Tuning a nanobody against a Paenibacillus DUF5348 protein

The starting design is a 118-residue nanobody that sits against strands and loops of a DUF5348 domain-containing protein from Paenibacillus. All structures here are predictions, and each binding outcome is computed from them rather than measured.

Target: MLTMGNSMSYDAGLDRWIVDLGDGSDYPLHCGDSISIFITNTFIRFRIEYDREWHICIGNVKFNLRKQARYTVRM

Starting nanobody: QVQLQESGGGLVQAGGSLRLSCAASGTIISKRTMGWYRQAPGKERELVAGIYSNGYTDYADSVKSRFTISRDNAKNTVYLQMNSLKPEDTAVYYCAARVPGLPGAYYWGQGTQVTVSS

Numbering runs sequentially along each chain, without an antibody scheme. The nanobody's CDR1 and CDR2 loops meet target D26 through T33 and S53, while its Y52 and D58 engage target R16. From CDR3, R98 reaches the target's acidic D11, D20 and D26. This design is the current lead until a variant improves on it.

Round one makes the changes T33L and Y52N, and the predicted effect is negative. T33 hydrogen-bonds to target D26, while Y52 lies against target L14, R16 and P28 and hydrogen-bonds to R16. Leucine lacks a hydroxyl and asparagine a broad ring, so either could matter. The variant cannot be placed reliably, leaving its contacts unknown.

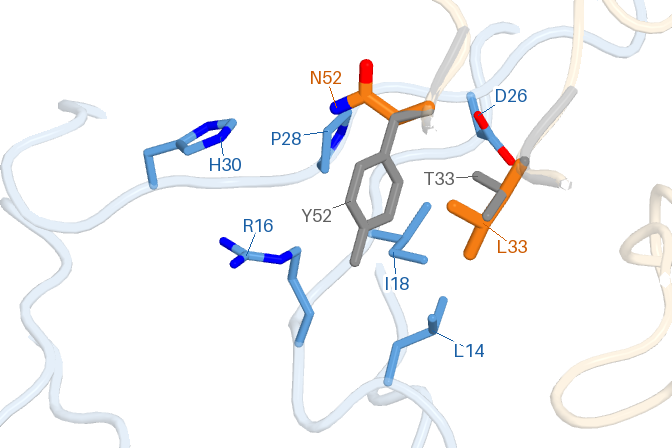
Y52N and T33L overlaid on the earlier pose near target L14, R16, D26 and P28, with old side chains gray, new ones orange and target residues blue. Here and below, any dashes link polar atoms that lie close in one sampled model; some don't hold up in repeat predictions, and the text doesn't count them.

Round two tries T33S alone, which is expected to give a weaker binder. Serine keeps a hydroxyl that could reach target D26, yet the pose becomes uncertain. Threonine's methyl group may help fill space or orient that hydroxyl.

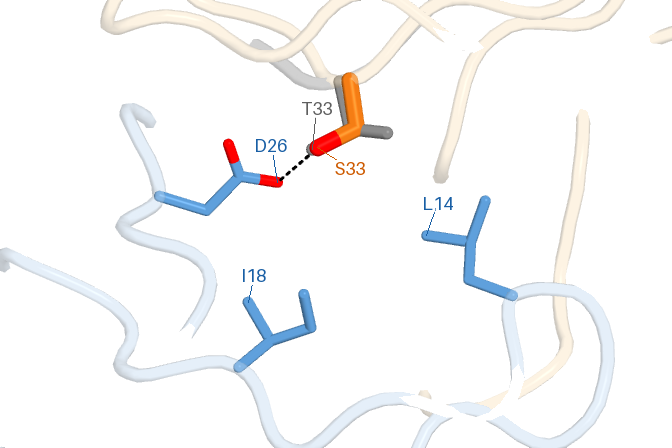
T33S beside target L14, I18 and D26.

In round three, S53V with R98V is predicted to diminish binding. Valine can replace neither the serine's hydroxyl bonding to target D26 nor the arginine's salt bridges with target D11, D20 and D26. No dependable pose emerges, and the two effects cannot be separated.

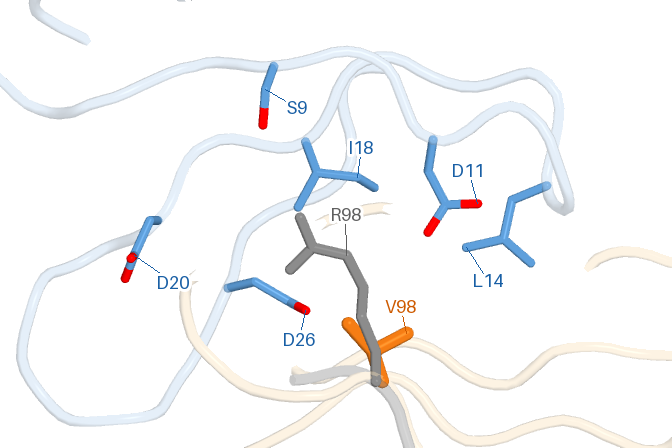
R98V among target D11, I18, D20 and D26.

Round four combines D58N and R98S, which are predicted to destabilize the complex. Both remove a charge that has a partner: D58 pairs with target R16, and R98 with the acidic patch. The new placement is unclear, but neutral polar groups may be poor substitutes for salt bridges.

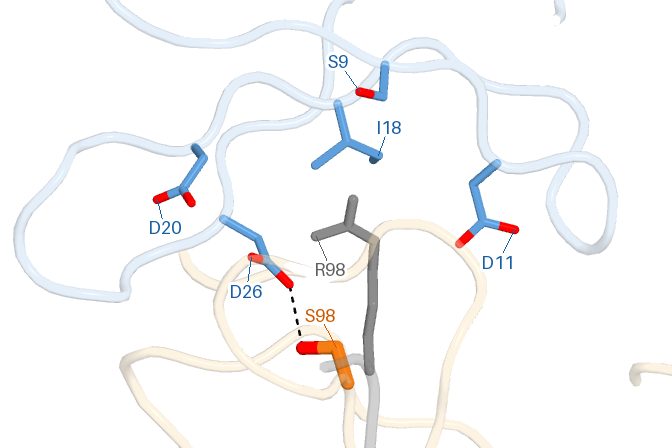
R98S with target D11, D20 and D26.

Round five brings R98A and Y106W, and the predicted effect is negative. Alanine gives up the arginine's charge and its contact with target I18. Tryptophan lacks the hydroxyl that lets Y106 bond to target D11. With no trustworthy pose, both remain suspects.

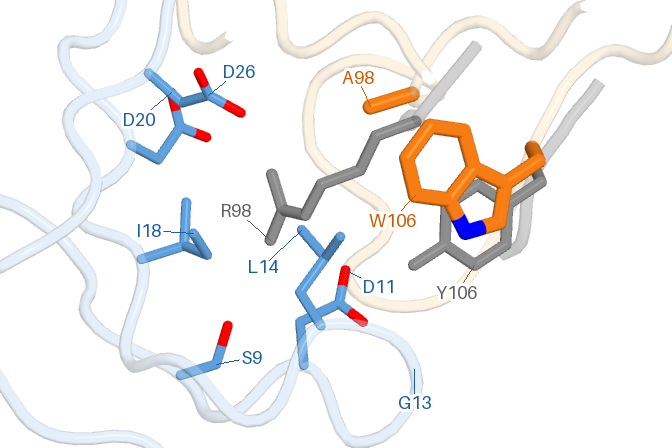
R98A and Y106W near target D11, I18, D20 and D26.

With S53A and Y106D, round six is expected to yield a weaker binder. Alanine drops a hydroxyl serving target D26, and aspartate swaps a hydrogen-bond donor for a negative charge where Y106 meets target D11. Repulsion is plausible, though the docking is too uncertain to show it.

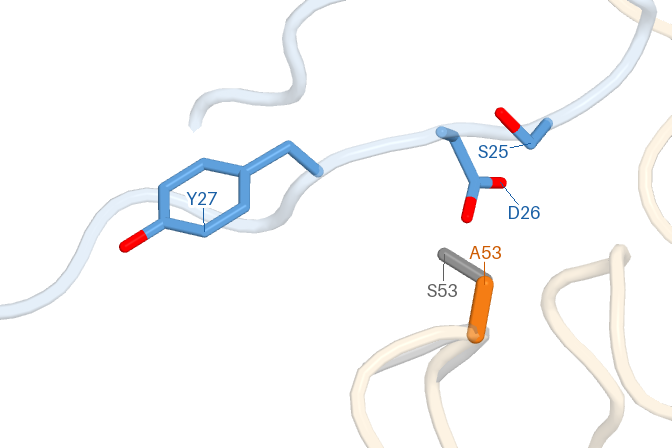
S53A superimposed on the earlier pose beside target S25, D26 and Y27.

Round seven introduces R98Y and P103W, a pair predicted to diminish binding. Tyrosine is long but cannot balance the target's aspartates, and tryptophan is much bulkier than the proline resting on target S9. Again the pose is unresolved. Every R98 replacement tried has had a companion change, so the case for arginine is indirect.

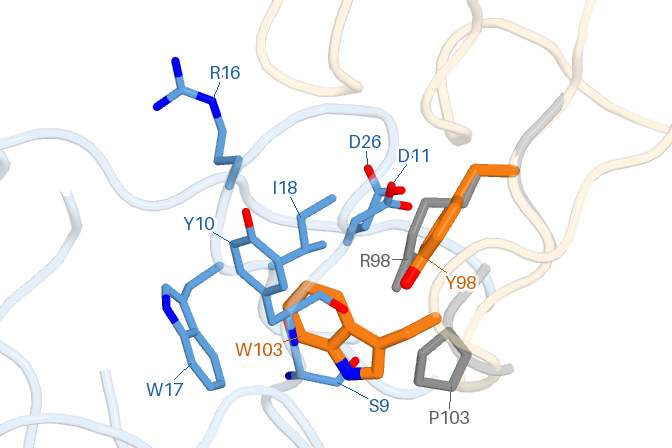
R98Y and P103W overlaid on the earlier pose near target S9, D11, I18 and D26.

Round eight's change is T33P, and it is predicted to destabilize the complex. T33 bonds to target D26 through both backbone and side chain, whereas proline has neither a backbone NH nor a hydroxyl. No convincing pose results. Together with the serine result, this suggests a position that needs threonine's shape as well as its bonding.

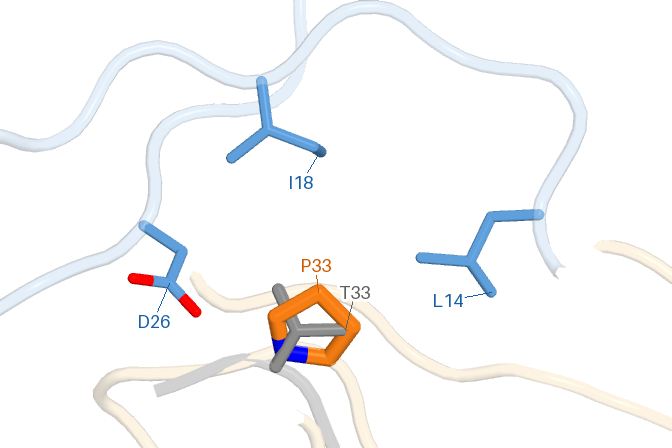
T33P next to target L14, I18 and D26.

For Y56T and D58W in round nine, the predicted effect is negative. Threonine offers less surface than the tyrosine lying against target H30, and tryptophan cannot form a salt bridge with target R16. The variant has no well-defined position that would help tell these apart.

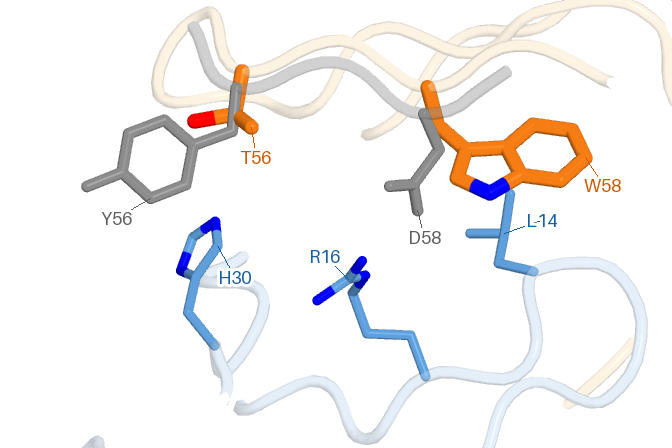
D58W and Y56T with target L14, R16 and H30.

Round ten tests R32D and P103G, giving what is expected to be a weaker binder. R32 only grazes target G24 and D26, but aspartate would bring like charge toward the latter. Glycine removes the ring touching target S9 and may loosen CDR3. The pose is too doubtful to confirm either idea.

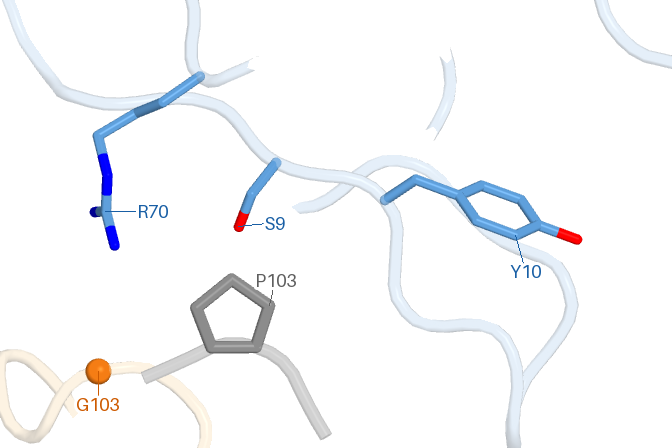
P103G superimposed on the earlier pose near target S9, Y10 and R70.

In round eleven, P100G and Y106F are predicted to diminish binding. Glycine gives up a rigid ring that rests on target G24, and phenylalanine removes the hydroxyl bonded to target D11. No reliable placement is found, and the starting design remains the current lead.

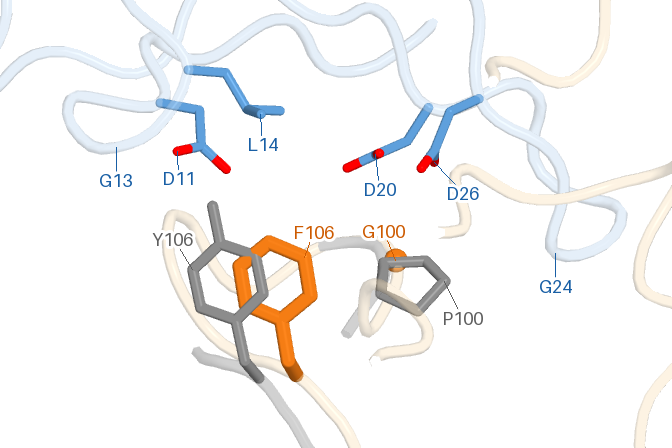
Y106F and P100G near target D11, D20 and G24.

Round twelve pairs Y56S with G104N, and the predicted effect is positive. G104 hardly reaches target D11, whereas N104 hydrogen-bonds to the backbone of target Y10 and A12, a natural job for an amide. Binder Y106 also settles against D11. S56 only brushes target P28 and H30, so the tyrosine there appears dispensable. The new bonds may explain the gain, though neither change is tested alone. Both are carried into the current lead.

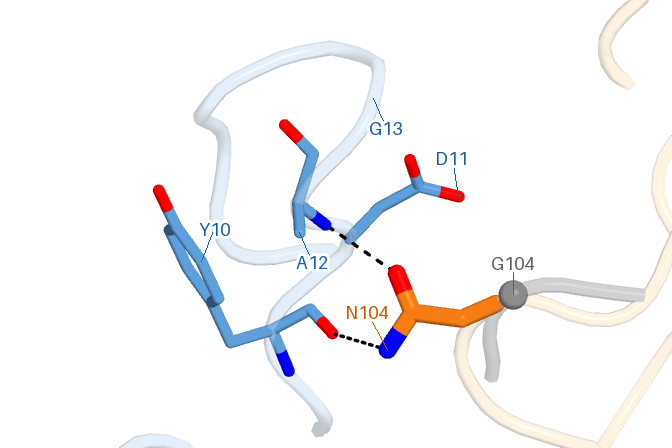
G104N beside target Y10, D11, A12 and G13.

Round thirteen adds G101D and P103L, which are predicted to stabilize the complex. D101 keeps the glycine's backbone bonds to target D20 and R70 and now presses against D20, despite their like charges. L103 trades the proline's contacts with target S9 and R70 for one with Q68. Elsewhere, binder Y52 gains contact with target I18, and the backbone of binder S53 bonds to target D26. Closer packing may outweigh the repulsion, but the credit cannot be divided. This variant becomes the current lead.

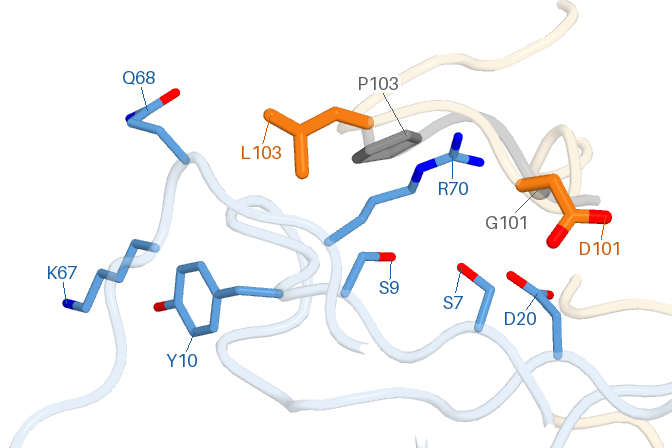
G101D and P103L among target S9, D20, Q68 and R70.

P100I, in round fourteen, is expected to make a weaker binder. In the current lead, P100 only skims target D20, while isoleucine sits against both D20 and D26. However, the binder loses its Y52 contact with I18, its S53 backbone bond to D26 and its D101 packing against D20. Proline may be holding the loop in shape, and a greasy side chain is a poor partner for carboxylates. P100 stays.

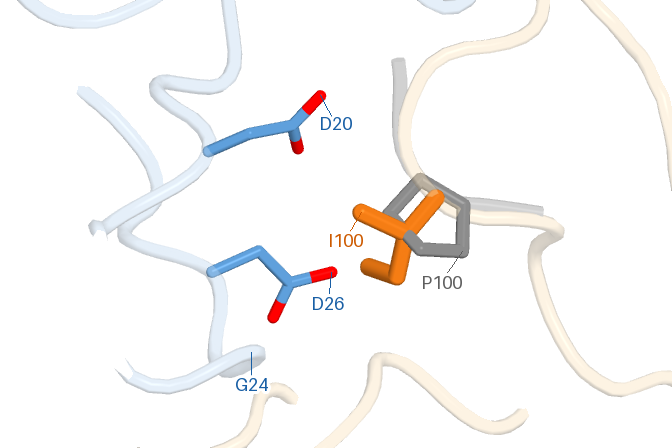
P100I near target D20, G24 and D26.

Round fifteen makes R32N and Y52Q, and the predicted effect is strongly negative. R32 has only a glancing contact with target D26, while Y52 spans target L14, R16, I18 and P28 and hydrogen-bonds to R16. Glutamine cannot reproduce that flat surface, making it the likelier cause, but the changes come together and the pose is unresolved. Neither is kept.

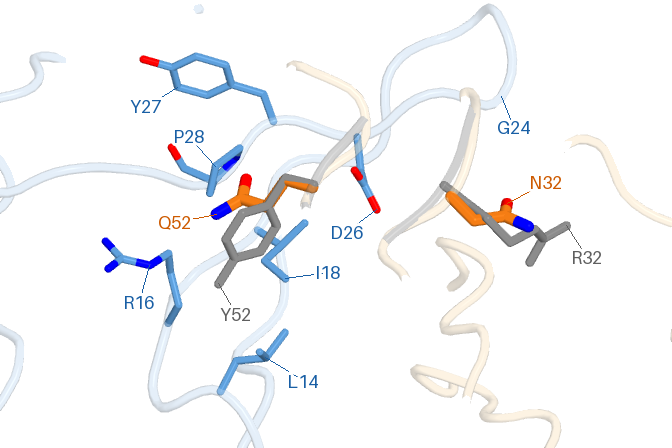
Y52Q and R32N overlaid on the earlier pose near target L14, R16, I18, D26 and P28.

In round sixteen, N54D is predicted to boost binding greatly. N54 sits at the edge of contact with target D26, Y27 and P28, whereas D54 nestles against Y27 and P28 and hydrogen-bonds to H30. A carboxylate is a good acceptor for histidine, which may draw CDR2 in. Binder K31 gains contact with target S25 and a backbone-to-backbone bond with D26, and binder T33 now touches target I18. In exchange, Y52 leaves I18, and S53 keeps only its bond to the backbone of D26. The change is kept.

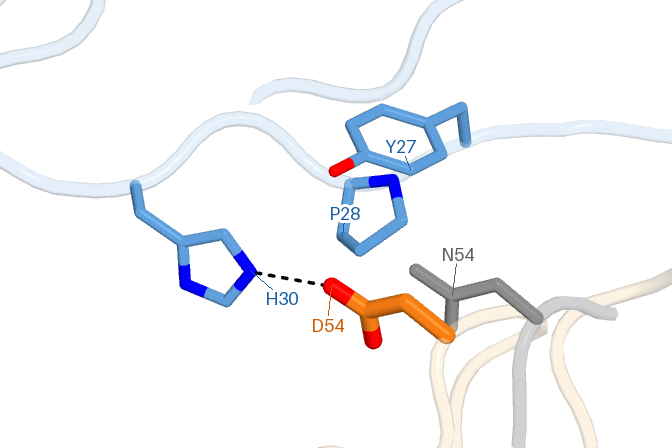
N54D with target Y27, P28 and H30.

The best design overall carries N54D, Y56S, G101D, P103L and G104N. It has a confidently modelled interface and is expected to be a much stronger binder than the starting design.

Final nanobody: QVQLQESGGGLVQAGGSLRLSCAASGTIISKRTMGWYRQAPGKERELVAGIYSDGSTDYADSVKSRFTISRDNAKNTVYLQMNSLKPEDTAVYYCAARVPDLLNAYYWGQGTQVTVSS

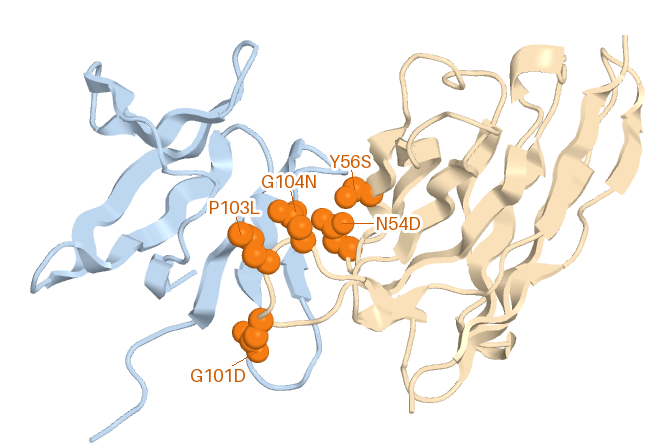
The final complex, with the target pale blue, the binder pale orange and side chains that differ from the start as orange spheres.

The predictions favor a binder that meets the target's acidic residues with positive charge and hydrogen-bond donors: R98 for target D20 and D26, T33 and S53 for D26, and Y106 for D11. Around target L14, R16 and P28 they favor the aromatic Y52, with the acidic D58 pairing with R16. Single changes give the clearest support, pointing to threonine at binder position 33, proline at 100 and aspartate at 54, facing target H30. The other preferences rest on paired changes, including an amide at 104 for the target backbone at A12, leucine at 103 against target Q68, and tolerance for S56 and D101. The predictions argue against removing the binder's salt bridges, shrinking Y52, dropping the hydroxyls that face target aspartates, or giving up P100 for extra hydrophobic contact.